User: The site I'm looking at on the recombinase RecB from Thermocladium, possibly one domain of the protein, combines greasy side chains, a few charges and a strand whose backbone needs hydrogen-bond partners. How does a 93-residue minibinder satisfy such a mixed surface?

Target: MKCDIVVVVNNVSSVTRLLDFVKMIYGFGVRNLVLTRVYGAAAQQGIGEAFKVALKYSSSLLVLPDVSDAINLLVPDKIIVLKRRGEASTDLMSAVEGAGKIMIIVDGSDQETRAPNSIAAYSTQFNVGGLAMLAIGLDKLMQCLNNS

Starting binder: SLPLWEVIKKMRKKLKEYLKELKGKSIKEIEKAGKEFIEKKLKEEYGFKNVEVIAMPIIADDDDDILFGFEVKIGSYEFLIFAPENKIKFKIQ

Co-folded model of the target and the binder:
Amino acid sequence: MKCDIVVVVNNVSSVTRLLDFVKMIYGFGVRNLVLTRVYGAAAQQGIGEAFKVALKYSSSLLVLPDVSDAINLLVPDKIIVLKRRGEASTDLMSAVEGAGKIMIIVDGSDQETRAPNSIAAYSTQFNVGGLAMLAIGLDKLMQCLNNS
Amino acid sequence: SLPLWEVIKKMRKKLKEYLKELKGKSIKEIEKAGKEFIEKKLKEEYGFKNVEVIAMPIIADDDDDILFGFEVKIGSYEFLIFAPENKIKFKIQ
């Protein structure tokens, strides 16, 4: 399956956590990243560092106020929110099946992120937090990323 | 008006062509020229108001190449504009 993927990380307040997401996402070969609802030290000190990482990877970085801004700007064909297995309606690989442009949204602080017209999907049966859930999800999607 | 994402893509192409004309100039000269170019195009060609552009400190990659990037803010939206596929490369020193 060929996929066009954009990742949205929502709700990040720590510089370290912000940069962990950014470096991991670009490391998997995702080229389009959106940060939404960036607060605290992440907003004050982390956004500039995230832009430096994006430049190093020659990749897209958008910093927007909220998830709705990302959806309205990028107009994805499918919107997927990564959740724990007990909170999801399907697995990630089933959710992305047959899709064109896919937006994958993860909460950066392990809280609830809501998005209109979205599918709640899990990448793993284990409760391992958003950073790990996204990493596992991106690893399973490797064949899609190889075609971007 | 064009969607912002399309403006970003067009600006990346315009910047790439413009930076080629600046080969041989100092880092500070390129940063200033690039910043002014982006501000002018966004304001005059695309009609944006309240445009703020900051030339990013360029970090050399493993091959001594210098990558030029510009952090752009339009209202609450922030994004990166740079020369994407054919990086403008200068030797350090």

Expert: In the starting model, the binder's third strand runs beside the target's, with binder Glu78 making a backbone hydrogen bond to target Val63. The binder's sheet covers the target helix bearing Phe51 and Leu55, and its first helix reaches target Leu73 and Leu74. All structures and binding changes here are computed, not measured in a lab.

User: Suppose I introduce L4M, Y77F and E78K into the binder. What happens to binding?

Expert: Predicted binding drops sharply. Binder Leu4 originally touches target Leu73, Tyr77 lies against target Leu64 and Pro65 while hydrogen-bonding to Asp69, and Glu78 meets target Phe51 and Val63. The mutations remove a hydroxyl and reverse a charge, but the variant has no reliable pose to show what matters. The start remains the running best.

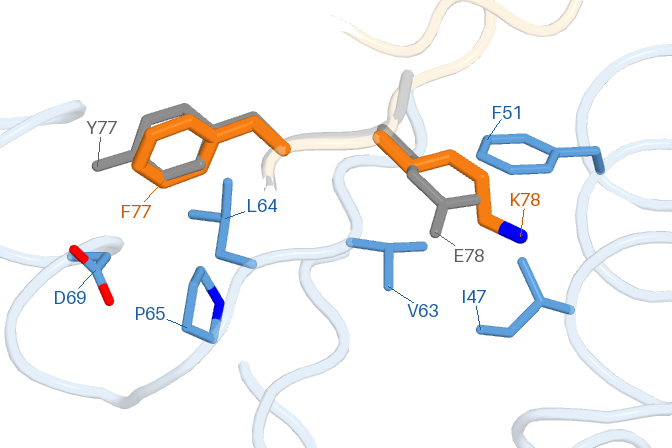
Y77F and E78K laid onto the earlier pose near target Phe51, Val63 and Asp69, with old side chains gray, new ones orange and target residues blue. Only one of the repeated predictions is pictured each time, with dashes for its possible hydrogen bonds; some don't hold up in repeat predictions, and the text doesn't count them.

User: True or false: with F68Y and L80A, the binder no longer binds as well as the running best.

Expert: True, it is predicted to bind far less well, and the model cannot place it with confidence. Binder Phe68 only grazes target Leu55, whereas Leu80 nestles against target Phe51, Ala54 and Leu55. Alanine probably leaves that hydrophobic patch unfilled, though the tyrosine may contribute. Neither is kept.

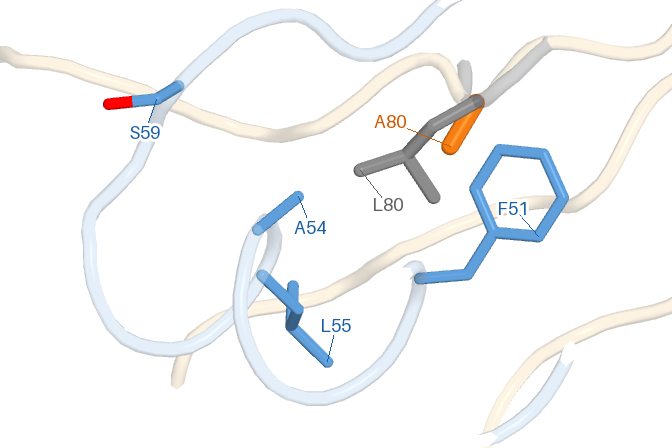
L80A beside target Phe51, Ala54 and Leu55.

User: Following Y77L and F82A, how does the binder compare with the running best?

Expert: Its predicted binding is worse, with no dependable pose, so both are dropped. Binder Tyr77 gives up the ring lying on target Leu64 and Pro65, and Phe82 the ring covering target Leu55, Ser58 and Ser59. Less buried surface is a plausible cause, but the two effects cannot be separated.

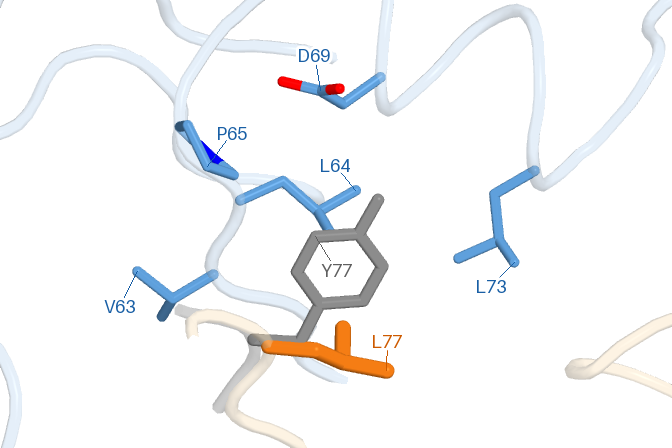
Y77L near target Leu64, Pro65 and Asp69.

User: After E21K, L67A and E78F, does the binder attach better than before?

Expert: No, it is expected to attach far less well, and no convincing complex emerges. Binder Glu21 has no lasting target contact, Leu67 leans on target Leu55, and Glu78 sits at the strand pairing. Trimming Leu67 could expose that hydrophobic contact, although any of the mutations might be responsible. The start stays in place.

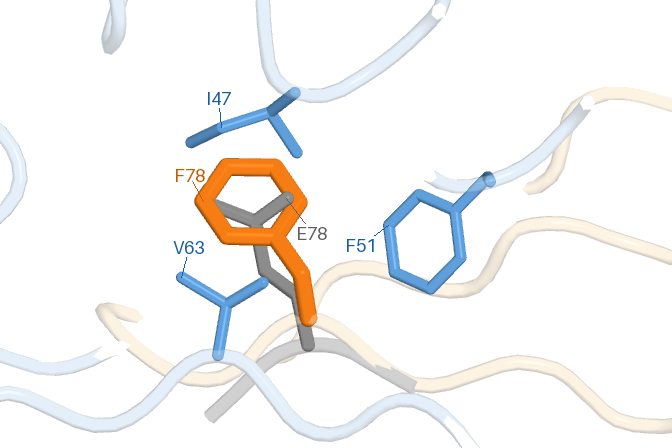
E78F beside target Ile47, Phe51 and Val63.

User: Say I introduce F68R, Y77R and L80E. What happens to binding?

Expert: It falls steeply in the prediction, leaving the pose uncertain, and nothing carries forward. All three binder positions acquire charges. Glutamate at 80 would face target Phe51, Ala54 and Leu55, which cannot compensate a carboxylate for losing its water. That is a likely penalty, and the arginines may add to it.

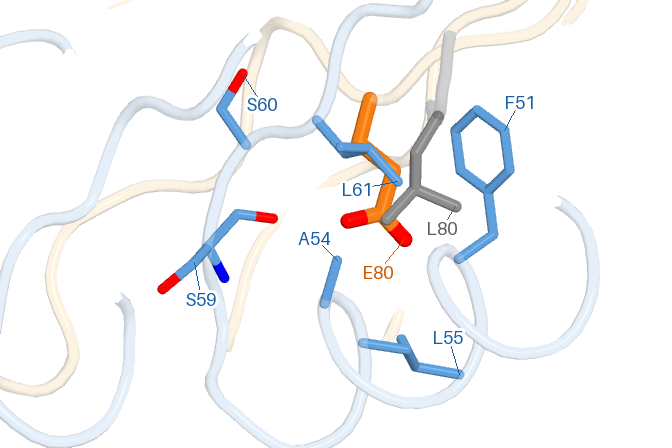
L80E facing target Phe51, Ala54 and Leu55.

User: True or false: with E71R and E85D, the binder no longer binds as well as the running best.

Expert: False; it is predicted to bind far better, and this becomes the running best. Binder Arg71 rests on target Phe51 as the glutamate did, and a positive guanidinium may suit an aromatic face better than a carboxylate. Binder residue 85 stays clear of the target, which favors arginine as the explanation without isolating it. Elsewhere, binder Ile58 gains target Leu55, while Trp5 leaves target Ser60 and Pro57 leaves target Lys52.

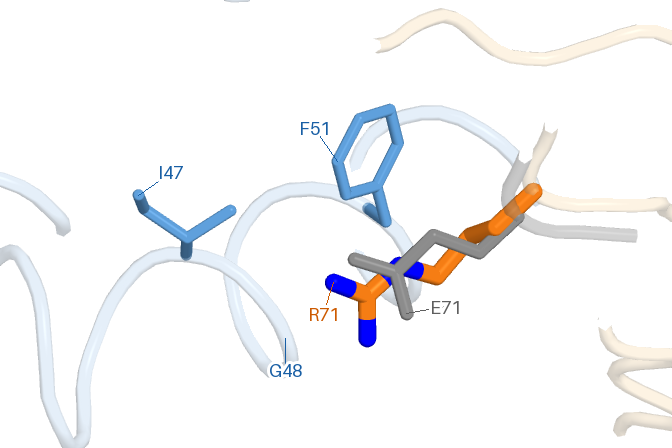
E71R beside target Ile47, Gly48 and Phe51.

User: Following Y77N, how does the binder compare with the running best?

Expert: It binds comparably in the model, so tyrosine stays. Binder Asn77 still touches target Leu64 but loses Pro65 and Asp69, hydrogen bond included. Binder Ile59 picks up target Lys52, Leu55 and Lys56, while Met56 loses target Phe51 and Lys52, and Ile58 loses target Leu55. The tyrosine's ring and hydrogen bond seem dispensable here, perhaps because contacts redistribute.

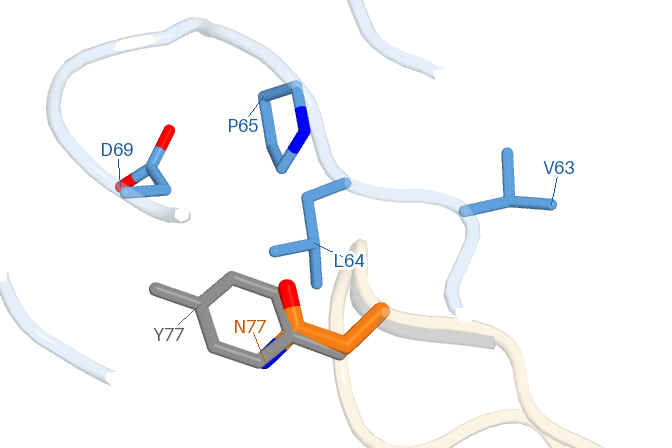
Y77N near target Leu64, Pro65 and Asp69.

User: After G69P, R71K and E78P, does the binder attach better than before?

Expert: No, its computed attachment is far weaker, without a trustworthy pose, and all three are discarded. Binder Gly69 only brushes target Leu55, Arg71 covers target Phe51, and Glu78 pairs with target Val63. Proline lacks a backbone NH and fits poorly within strands, so it may disrupt both the sheet and that pairing. The effect of lysine cannot be read separately.

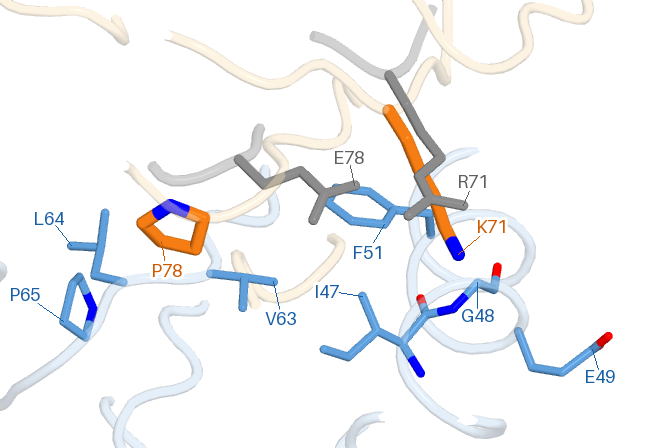
E78P and R71K laid onto the earlier pose near target Phe51 and Val63.

User: Suppose I introduce M56D, I59D and L80F. What happens to binding?

Expert: Modelled binding decreases greatly and the placement becomes unreliable, so the running best stands. Binder Met56 lies across target Phe51 and Lys52, while Ile59 has no regular contact in this design. Binder Leu80 fills its hydrophobic patch and here also makes a backbone hydrogen bond to target Leu61. Aspartate could be a poor neighbor for target Phe51, and phenylalanine could crowd the patch.

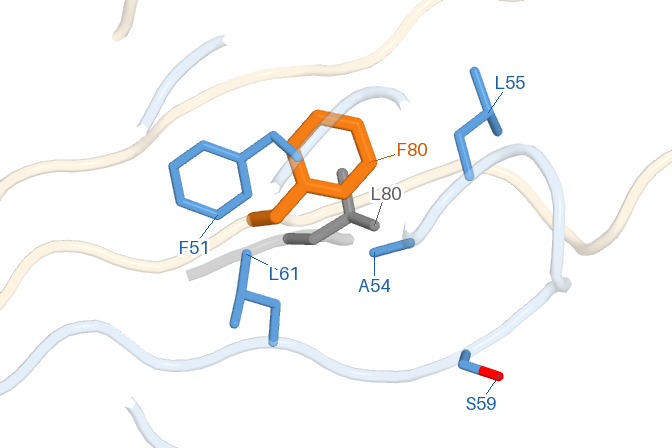
L80F near target Phe51, Ala54, Leu55 and Leu61.

User: True or false: with L67I and L80V, the binder no longer binds as well as the running best.

Expert: True, predicted binding is much poorer, with no settled pose, and neither is kept. Binder Leu67 only skims target Leu55 by now, so Leu80 is the stronger suspect. Valine is hydrophobic too, but shorter and branched closer to the backbone. The patch at target Phe51, Ala54 and Leu55 may therefore demand a particular shape.

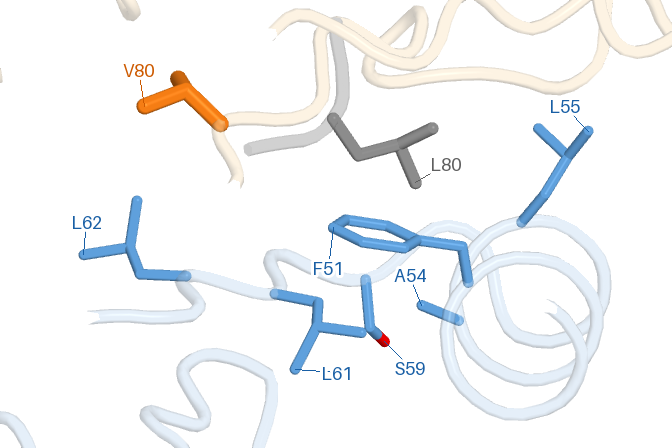
L80V laid onto the earlier pose near target Phe51, Ala54 and Leu55.

User: Following W5P, how does the binder compare with the running best?

Expert: It is predicted to bind better and becomes the running best. Binder Trp5 touches target Leu62, Leu73 and Leu74, whereas Pro5 keeps only Leu73. Binder Leu80 also loses its backbone bond to target Leu61, so the contacts do not explain the gain. Proline is often comfortable near the start of a helix and might steady this one.

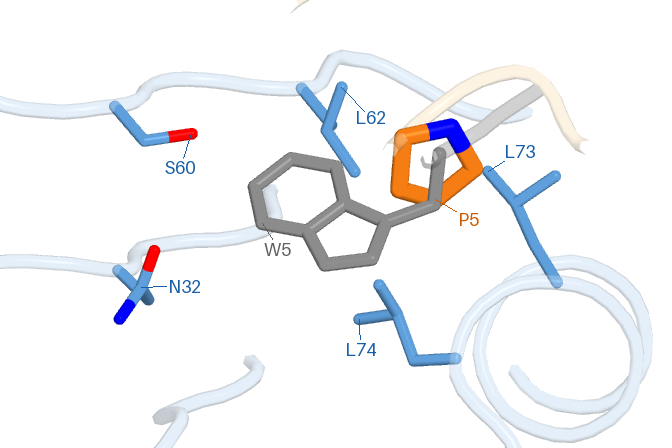
W5P near target Leu62, Leu73 and Leu74.

User: After L4I, M56L and F79S, does the binder attach better than before?

Expert: No, the prediction is far worse and offers no credible pose, so these are dropped. Binder Leu4, against target Leu73, and Met56, against target Phe51 and Lys52, change shape but stay hydrophobic. Replacing binder Phe79 with a small polar serine is the biggest chemical change and may uncover target Leu62.

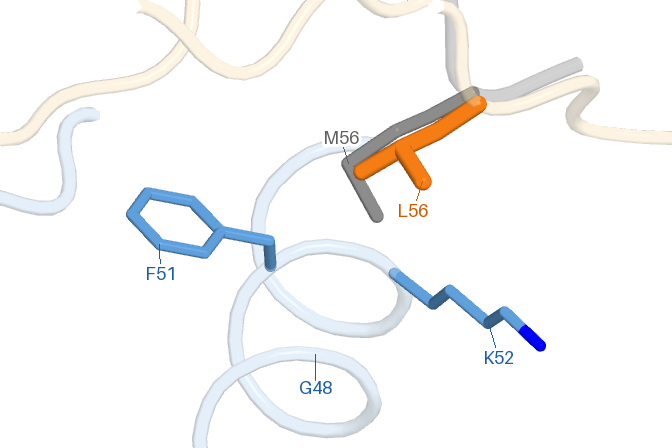
M56L laid onto the earlier pose near target Gly48, Phe51 and Lys52.

User: Say I introduce I58Q, Y77E and F79I. What happens to binding?

Expert: Predicted binding decreases substantially, and the running best is unchanged. The binder shifts, and no mutated position holds its contacts: 58 leaves target Lys52 and Leu55, 77 leaves target Leu64, Pro65 and Asp69, and 79 leaves target Leu62. Binder Phe82 also loses target Ser59. Glutamate may be repelled by target Asp69, and glutamine may cover Leu55 poorly.

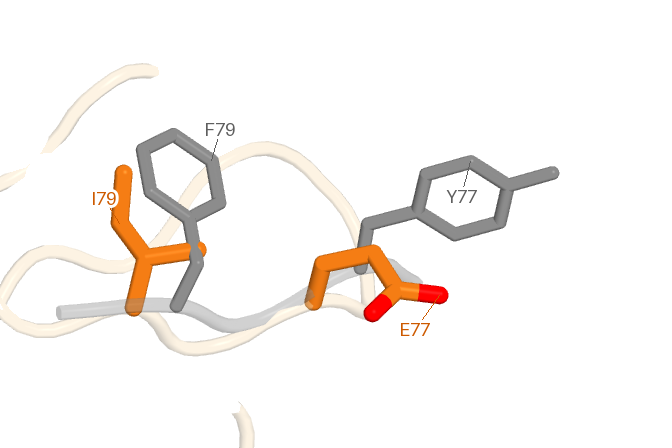
Y77E and F79I, with the old binder laid onto the new pose and no target residue close enough to draw.

User: True or false: with E78F, the binder no longer binds as well as the running best.

Expert: False; it is expected to bind about as well, and glutamate stays. Binder Phe78 keeps the contacts with target Phe51 and Val63 and the backbone hydrogen bond, which suggests that the backbone matters most here. It also points toward L67A or E21K in the earlier loss involving E78F, though the background design differs.

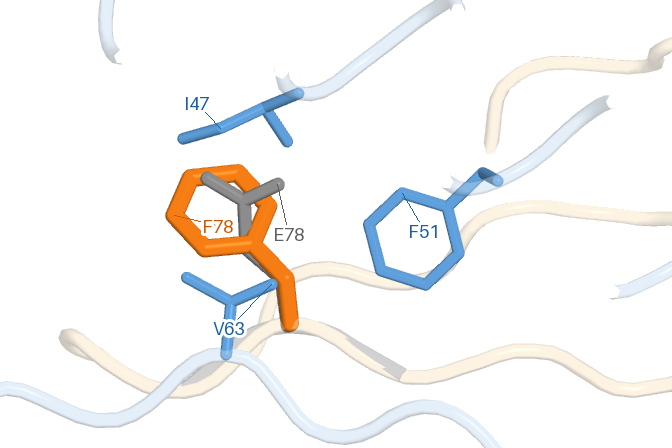
E78F next to target Ile47, Phe51 and Val63.

User: Following I58L, F79N and L80I, how does the binder compare with the running best?

Expert: It binds far worse in the model, with no secure placement, and none is retained. Binder Ile58, on target Lys52 and Leu55, and Leu80, in its hydrophobic patch, change only their branching. Asn79 would set a polar amide against target Leu62. Altered fit, misplaced polarity or both could be responsible.

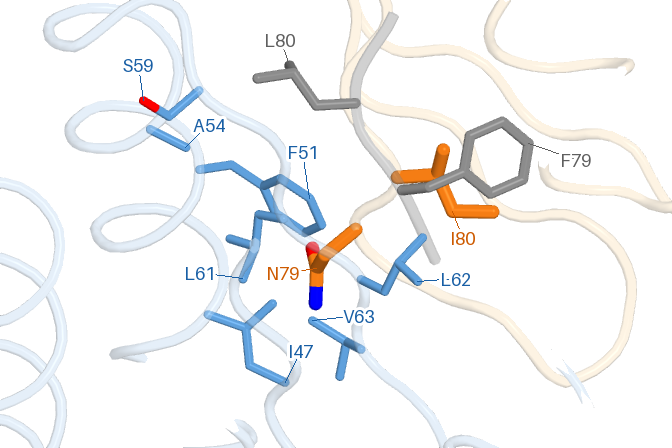
L80I and F79N laid onto the earlier pose near target Phe51, Ala54 and Leu62.

User: After F68I, E78Q and F79V, does the binder attach better than before?

Expert: Yes, it is predicted to attach better, and all three carry forward. Binder Ile68 still grazes target Leu55, Gln78 keeps target Phe51 and the pairing with Val63, and Val79 still meets target Leu62. Binder Tyr77 stops packing against target Asp69. Such similar contacts leave the gain unexplained, though isoleucine and valine favor strands and might firm up the sheet.

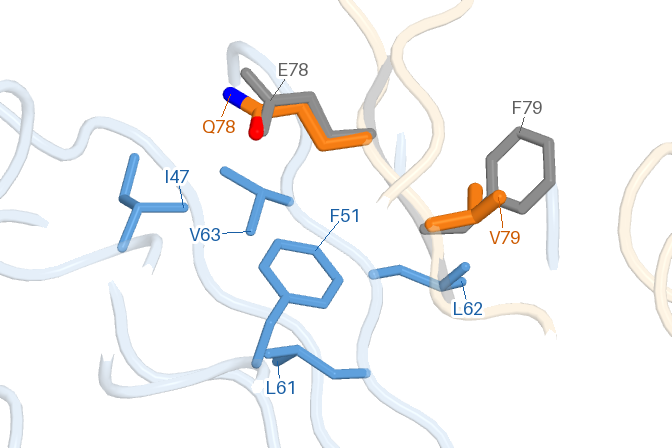
E78Q and F79V near target Phe51, Leu62 and Val63.

User: Which design comes out best overall?

Expert: That one, carrying W5P, F68I, E71R, E78Q, F79V and E85D. It is predicted to bind far better than the start, with a confidently modelled interface.

Final binder: SLPLPEVIKKMRKKLKEYLKELKGKSIKEIEKAGKEFIEKKLKEEYGFKNVEVIAMPIIADDDDDILIGFRVKIGSYQVLIFAPDNKIKFKIQ

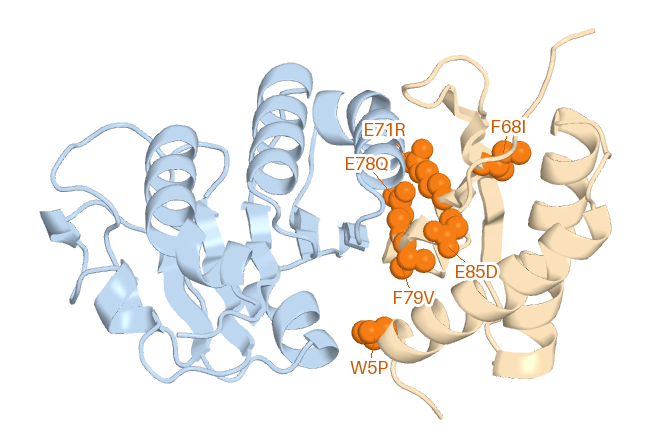
The final complex, with the target pale blue, the binder pale orange and side chains that differ from the start as orange spheres.

User: So what does this target want from a binder?

Expert: The predictions favor a strand paired with target Val63, beside a sheet covering target Phe51 and Leu55. On the binder, keep leucine at 80: every replacement accompanies a large predicted loss, though none appears alone. Position 78 supplies the backbone bond and accepts glutamate, glutamine or phenylalanine. Position 79 suits a hydrophobic residue such as valine against target Leu62, and arginine is favored at 71, over target Phe51.

Binder Met56, Ile58, Leu67 and Phe82 complete the hydrophobic cover, and Asp61 forms a salt bridge with target Lys56. Binder Leu4 and Pro5 meet target Leu73, with proline preferred to tryptophan, while 77 tolerates asparagine as well as tyrosine. With the caution that the losses all involve combined mutations, the predictions argue against prolines in the binder's second and third strands, small polar residues at 79 and charges buried in the hydrophobic patch.